Target, a STAS domain-containing protein from Priestia: MQYIQQEELHAIREIVLQRKEELAENKREDLAESHNIYTELTTFRIELLTTYADSLLMEKEAANEVIQHWGNNMANLLVNRGLPLNLALEEISYYRDVIGEIIKEEAKNNDFSLDAFYRVISHFNTIVDNAIQFVNKSYVKDYTEKINYAQYAIDELSVPVVRMTEEIGILPLVGDLDTKRAQYLMESALEKGSQYKLKYMNIELCYFSYLSIY

Starting minibinder: SSKKEKLLKRYDKLDKKRDELVKQQNRLILEIQILEKASDDDDDDDDDFDFDDDDSKKRLKKLAKQLFENIIKLFKVQKELFEVDEEYEEANQ

Predicted complex (target, then binder):
Amino acid sequence: MQYIQQEELHAIREIVLQRKEELAENKREDLAESHNIYTELTTFRIELLTTYADSLLMEKEAANEVIQHWGNNMANLLVNRGLPLNLALEEISYYRDVIGEIIKEEAKNNDFSLDAFYRVISHFNTIVDNAIQFVNKSYVKDYTEKINYAQYAIDELSVPVVRMTEEIGILPLVGDLDTKRAQYLMESALEKGSQYKLKYMNIELCYFSYLSIY
Amino acid sequence: SSKKEKLLKRYDKLDKKRDELVKQQNRLILEIQILEKASDDDDDDDDDFDFDDDDSKKRLKKLAKQLFENIIKLFKVQKELFEVDEEYEEANQ
Repeated sequence: MQYIQQEELHAIREIVLQRKEELAENKREDLAESHNIYTELTTFRIELLTTYADSLLMEKEAANEVIQHWGNNMANLLVNRGLPLNLALEEISYYRDVIGEIIKEEAKNNDFSLDAFYRVISHFNTIVDNAIQFVNKSYVKDYTEKINYAQYAIDELSVPVVRMTEEIGILPLVGDLDTKRAQYLMESALEKGSQYKLKYMNIELCYFSYLSIY
Repeated sequence: SSKKEKLLKRYDKLDKKRDELVKQQNRLILEIQILEKASDDDDDDDDDFDFDDDDSKKRLKKLAKQLFENIIKLFKVQKELFEVDEEYEEANQ
């Protein structure tokens, strides 16, 4: 029964670090180059790859702290530029697959046992899940803070219904929702839904509904 | 293909709109912060012919409404960017 040696994990880390700039530049270059934030996106990708690689050598708690630091810094970079959350999450998922292939090839070359390979992949997937969580938290925090600046207008009785399609609308909710306001908002949503002939109304709480689509 | 070129053009237009909306959002937040600070400095009982407090409240509400509308527009643009990206990925496969 073979166990994973620190030497093999170091080898995987070194392969990722050697290739991080190449891997960061090769992803969807035509769309990425149309972004005004291309430099920030390249930095995000390189730091993600570095963080992934370093975390492989760390115990679970230390890896979580490194991922949290990366998530807080890099999510703020993209959030401040208004990059869609879904695109940020797709970056995380894409590089999970890229590093997963590197781990697979090194496991084959070094004849990892099935148990050893599973432990490496399981640890790495935990790192990826944590990265997703911290990016989500950063986007939710940013929307919540920005909506709070708009609260002076939100207490007015006029709440806009946003049409997503001809048949589906969104009613963004901001601030505390008491019974009286909930009744008013529901009446307003029904009036606007009927006026626009909507079949569906999606009601979003902005601080956690940035990605909430029917 | 021609579909890919249309998608790339639409993405570029949306991305420029995103950037404009972010800049406007930041300007509106700054103006609200400045007005909130000026409102805290107000001496309300001395001196006079002070319409400034009501005008400051109306100005603040107007800015906050503009900010809220900008947040909604940005949300729509972000959603459209993701949708175009998905369509481009499908056309690329």

All structures and binding outcomes described here were predicted by computation, and none was measured.

## Candidate 1: positions 29 and 82

The binder mutations I29→K/F82→L were predicted to impair binding severely. In the starting design, I29 on the binder's first helix lay against target Y149, and F82 on its second helix rested on target N86 and L87. The candidate could not be placed reliably on the target, so its contacts were unknown. Either the new charge or the lost aromatic ring could have been responsible. The starting design remained the parent sequence.

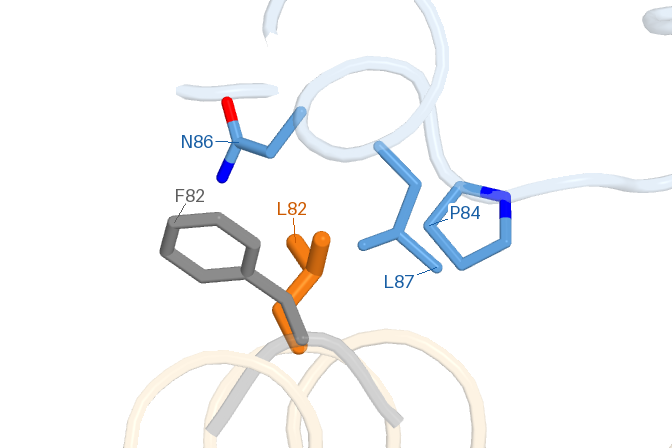
F82→L is overlaid on the parent's pose near target P84, N86 and L87, with the old side chain gray, the new one orange and target residues blue. These views use one predicted model apiece and draw its polar contacts as dashes; the text counts only contacts that most of the models share.

## Candidate 2: positions 60, 65 and 82

L60→R/K65→R/F82→Y was predicted to be tolerated, but offered no gain and was not kept. Binder Y82 preserved the contacts with target N86 and L87 and also reached E90. Binder R60 only grazed target Y152, where leucine had packed, and binder E36 and A64 lost their hold on the same tyrosine. Position 65 stayed at the fringe of the interface. Gains and losses may have cancelled.

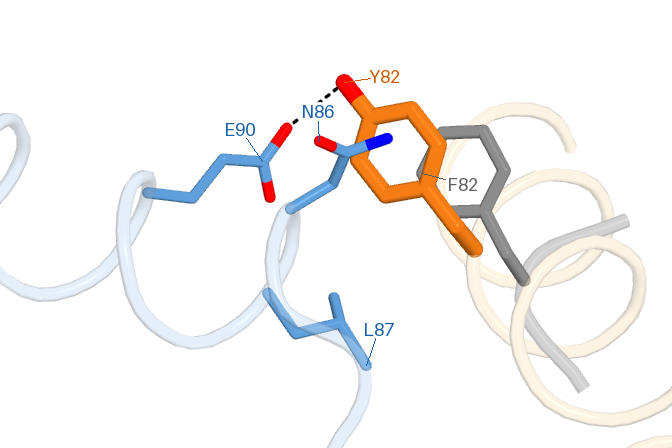
F82→Y is shown with target N86, L87 and E90.

## Candidate 3: positions 32, 64 and 81

I32→L/A64→V/L81→M came out far behind in the prediction and was discarded. In the parent sequence, binder I32 met target Y149, binder L81 met target P84, and binder A64 nestled against target A150, Y152 and A153. No dependable complex emerged, although all three positions stayed hydrophobic. A branched valine may have crowded the target helix at position 64, but the other mutations could also have contributed.

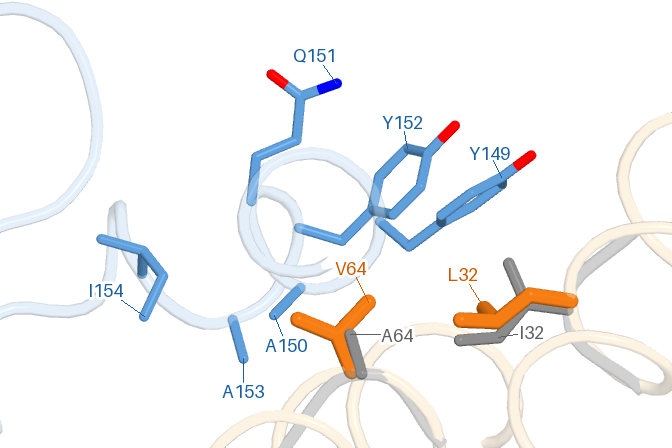
A64→V and I32→L are overlaid on the parent's pose beside target residues Y149 through I154.

## Candidate 4: positions 36, 75 and 81

With E36→D/F75→W/L81→V, the binder underperformed badly in silico, and the parent sequence stood. Binder E36 had hydrogen-bonded to target Y152 and binder L81 had leaned on target P84, while binder F75 had no consistent partner. The candidate found no convincing binding mode. The shorter side chains might have fallen short of their partners, or the tryptophan might have been too bulky.

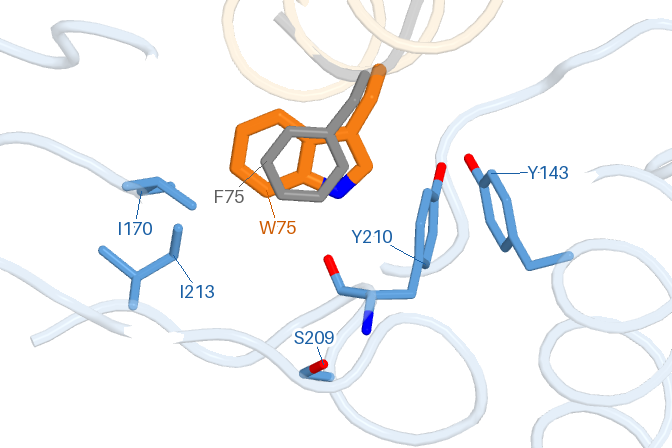
F75→W is superimposed on the parent's pose among target Y143, I170, S209, Y210 and I213.

## Candidate 5: positions 8, 64 and 86

L8→V/A64→G/E86→N was predicted to improve binding and became the parent sequence. Binder V8 kept the contact with target L31 and added D30. Binder G64 only brushed target A150 and A153, where alanine had packed. At binder position 86, a glutamate without a stable partner gave way to an asparagine lightly touching target E90. Removing negative charge near E90 may have helped, as may leaving more room for the target helix, but neither effect was isolated.

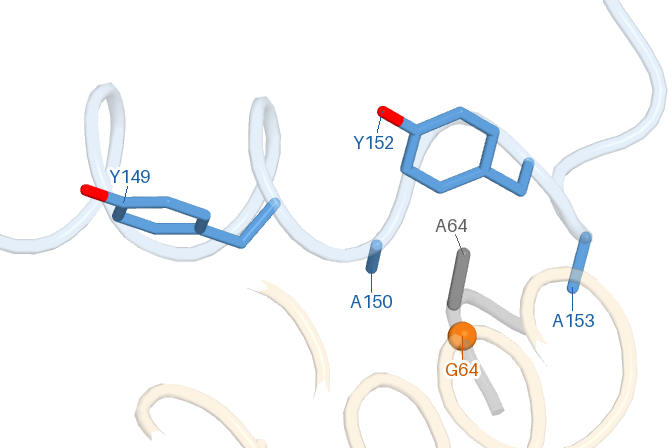
A64→G is shown opposite target Y149, A150, Y152 and A153.

## Candidate 6: positions 36 and 85

The pair E36→F/D85→N was predicted to weaken binding and was dropped. Binder F36 lay against target Y149 and Y152 but could not make the glutamate's hydrogen bond to Y152. Binder N85 touched target L87 and removed a negative charge close to target E90. Elsewhere, binder I32 moved from target Y149 to A153, and binder L60 and F68 lost target Y152 and I147, respectively. The disturbed packing may have outweighed the gains, which included a salt bridge from binder D19 to target R81.

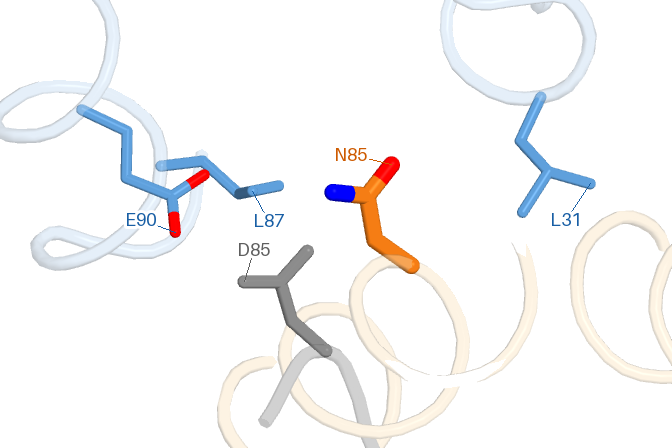
D85→N appears with target L31, L87 and E90.

## Candidate 7: positions 68 and 82

F68→L/F82→T was predicted to be highly damaging and was not carried forward. Binder F68 had sat on a hydrophobic patch of target I147, I154 and P160, and binder F82 on target N86, L87 and E90. Both smaller replacements made only glancing contacts. The binder shifted, and its Q25 lost a hydrogen bond to target K146. One or both rings probably anchored the second helix by covering surface that the smaller side chains could not.

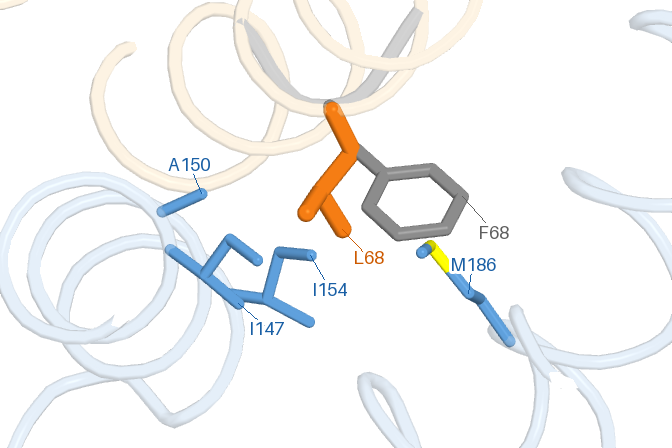
F68→L is shown near target I147, A150, I154 and M186, with the parent binder overlaid on the new pose.

## Candidate 8: positions 33, 84 and 85

Q33→D/V84→T/D85→N underperformed in silico, leaving the parent sequence unchanged. Binder Q33 had both hydrogen-bonded to target Y149 and packed against it, whereas the shorter aspartate held no lasting contact. Nearby, binder I32 lost target Y149, and binder E36 lost its hydrogen bond to target Y152. Binder N85 gained a hydrogen bond to the backbone of target L31, a residue that binder position 84 merely skimmed before and after. The looser grip on the two tyrosines seemed the likeliest cost.

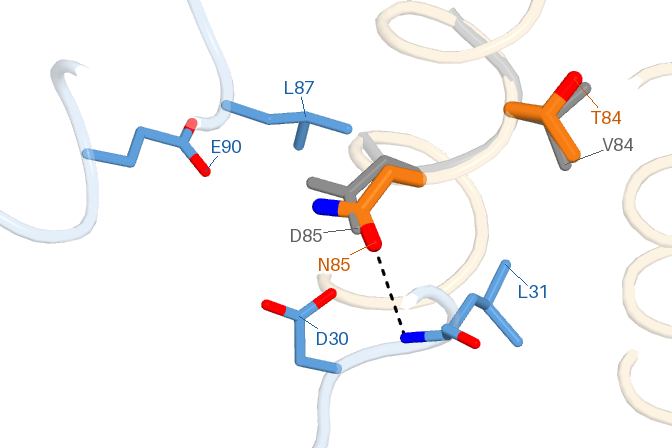
D85→N and V84→T are shown near target D30, L31, L87 and E90, with the parent binder overlaid on the new pose.

## Candidate 9: positions 15, 25 and 65

The prediction put D15→L/Q25→Y/K65→Y far behind the parent sequence, which was retained. Binder D15 had rested on target H35, binder Q25 had hydrogen-bonded to target K146, and binder K65 had just reached target A153. Without a trustworthy model of the new complex, contacts could not explain the result. A rigid tyrosine ring crowding target K146 was one possibility.

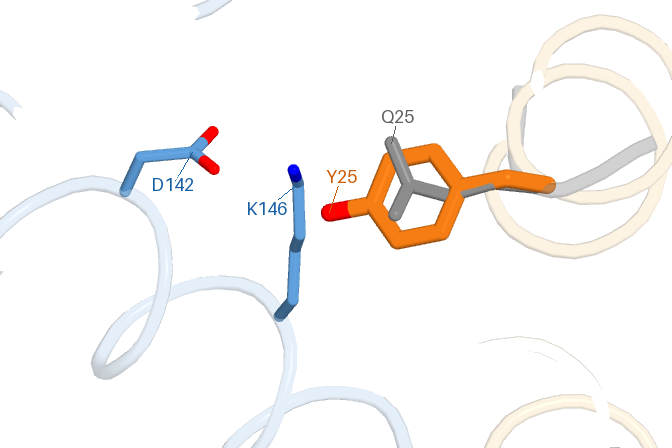
Q25→Y is overlaid on the parent's pose beside target D142 and K146.

## Candidate 10: positions 18 and 33

R18→K/Q33→D was predicted to impair binding and was set aside. Binder K18 reproduced the arginine's hydrogen bond to the backbone of target R81 and its contact with G82. Binder D33 still hydrogen-bonded to target Y149 but no longer packed against it, and hydrogen bonds from binder Q25 to target K146 and from binder E36 to target Y152 disappeared. Together with candidate 8, this suggested that glutamine's longer, neutral side chain suited position 33, although Q33→D was never tested alone.

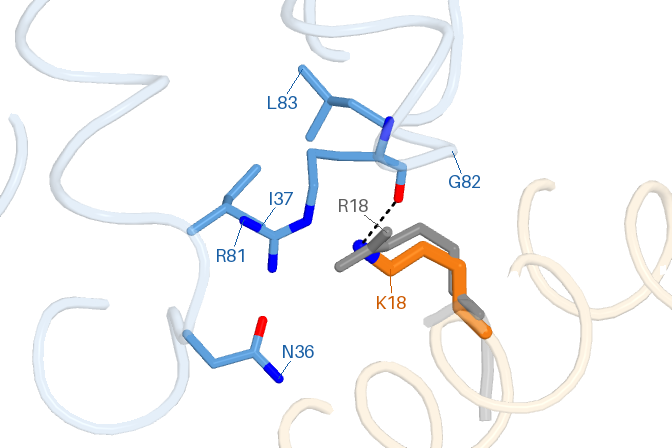
R18→K is shown near target N36, R81 and G82, with the parent binder overlaid on the new pose.

## Candidate 11: positions 64 and 68

G64→F/F68→V was predicted to weaken binding sharply and was rejected. In the parent sequence, binder G64 lay lightly against target A150 and A153, while binder F68 covered target I147, I154 and P160. The candidate had no reliable placement. It plausibly put bulk where there was little room while withdrawing it from the hydrophobic patch, a reading consistent with candidates 3 and 7.

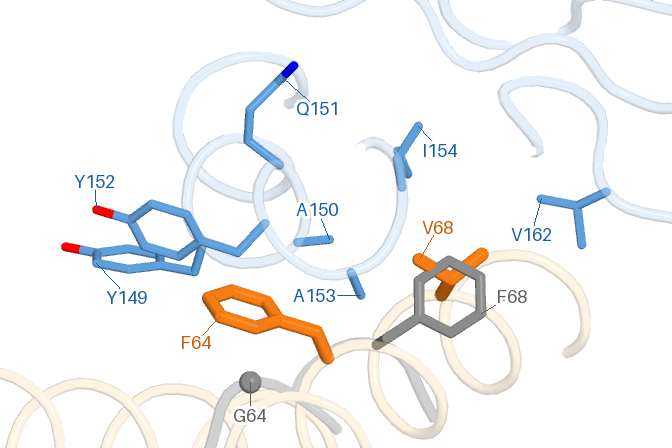
G64→F and F68→V are shown with target Y149 through I154 and V162.

## Candidate 12: positions 11 and 82

Y11→M/F82→N underperformed by a wide margin in silico and was not kept. Binder Y11 had contacted target L31 and hydrogen-bonded to Y38, while binder F82 had spanned target N86, L87 and E90. With both rings gone, the model gave no credible complex. Every candidate with a smaller, nonaromatic residue at position 82 had fared very poorly, suggesting a need for a ring there, though each carried a second mutation.

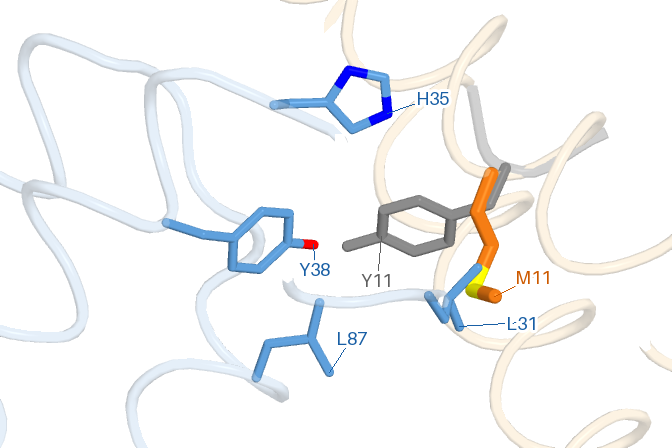
Y11→M is superimposed on the parent's pose among target L31, H35, Y38 and L87.

## Candidate 13: positions 16 and 82

K16→D/F82→Y came out ahead in the prediction, and both mutations entered the parent sequence. Binder Y82 kept an aromatic ring on target N86 and L87, though without the contact to E90. Binder position 16 had no persistent partner before or after, but nearby D19 gained a salt bridge to target R81. These contacts did not fully explain the improvement: the same bridge had formed in candidate 6, and F82→Y had been part of a neutral result in candidate 2.

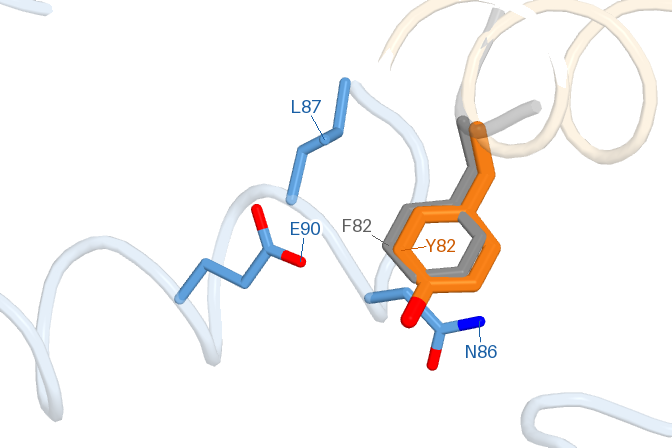
F82→Y appears beside target N86, L87 and E90.

## Candidate 14: positions 25, 36 and 89

Q25→M/E36→L/E89→R was predicted to strengthen binding and became the parent sequence. Binder E89 had placed a negative charge near target E90, and arginine turned that likely repulsion into a salt bridge. Binder M25 stayed against target K146, whose long aliphatic stem can suit a flexible nonpolar neighbor. Binder L36 gave up the hydrogen bond to target Y152 and only grazed Y149. Binder I29, K65 and F68 added contacts with target K146, I154 and A150, respectively. The charge reversal offered the simplest explanation, but its share could not be separated from the rest.

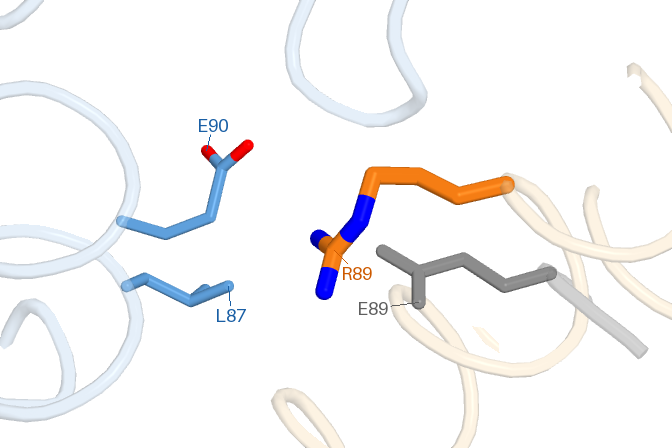
E89→R is shown with target L87 and E90.

## Candidate 15: positions 44, 65 and 85

D44→A/K65→R/D85→N left predicted binding about the same and was not adopted. Binder position 44 made no regular contact in either form, and binder R65 met target I154 as lysine had. Binder N85 removed a negative charge near target D30 and E90, and hydrogen-bonded to target D30 and the L31 backbone. Binder R89 gained a salt bridge to target D30 but lost its packing against E90, and binder K61 lost its salt bridge to target E156. These changes may have offset one another.

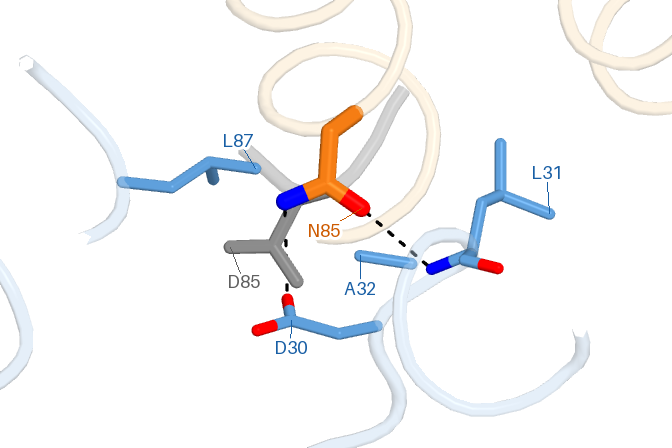
D85→N is shown among target D30, L31, A32 and L87.

## The resulting design

Candidate 14 was the best overall and came out far ahead of the starting design in the prediction, with a confidently modelled interface. It carried L8→V/K16→D/Q25→M/E36→L/A64→G/F82→Y/E86→N/E89→R.

Final sequence: SSKKEKLVKRYDKLDDKRDELVKQMNRLILEIQILLKASDDDDDDDDDFDFDDDDSKKRLKKLGKQLFENIIKLFKVQKELYEVDNEYREANQ

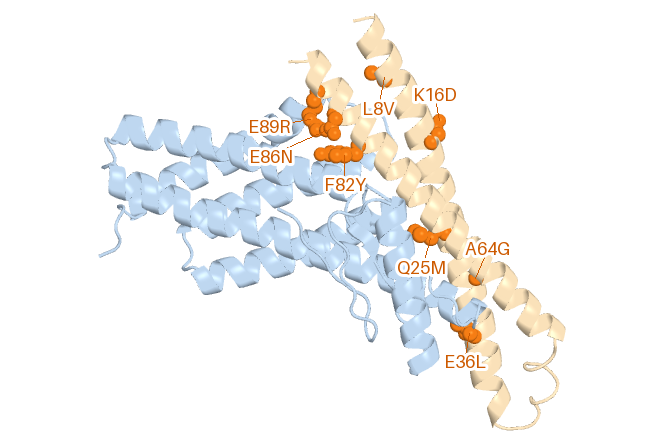
The whole final complex is shown with the target pale blue, the binder pale orange and the side chains that differ from the start as orange spheres.

## What the predictions favored

Because mutations always came in groups, the preferences at single positions were inferences. On the binder's second helix, the predictions favored aromatic rings at 68, against the target's hydrophobic patch around I147, I154 and P160, and at 82, where phenylalanine or tyrosine covered target N86 and L87. Glycine or alanine suited position 64, facing target A150 and A153. In the final model, binder I71, F75 and L81 supplied further nonpolar packing, and binder Q78 hydrogen-bonded to target Y143 and the G82 backbone.

On the first helix, the favored designs kept binder Y11 on target L31, binder R18 at the backbone of target R81, and binder I29 and Q33 on target Y149. Glutamine or methionine suited position 25 beside target K146, while the hydrogen bond from position 36 was dispensable.

Near target E90, the predictions favored a less acidic binder, with asparagine at 86 and arginine at 89, although no candidate that neutralized binder D85 came out ahead. They argued most consistently against a side chain larger than alanine at 64, aspartate at 33, and smaller, nonaromatic residues at 68 or 82.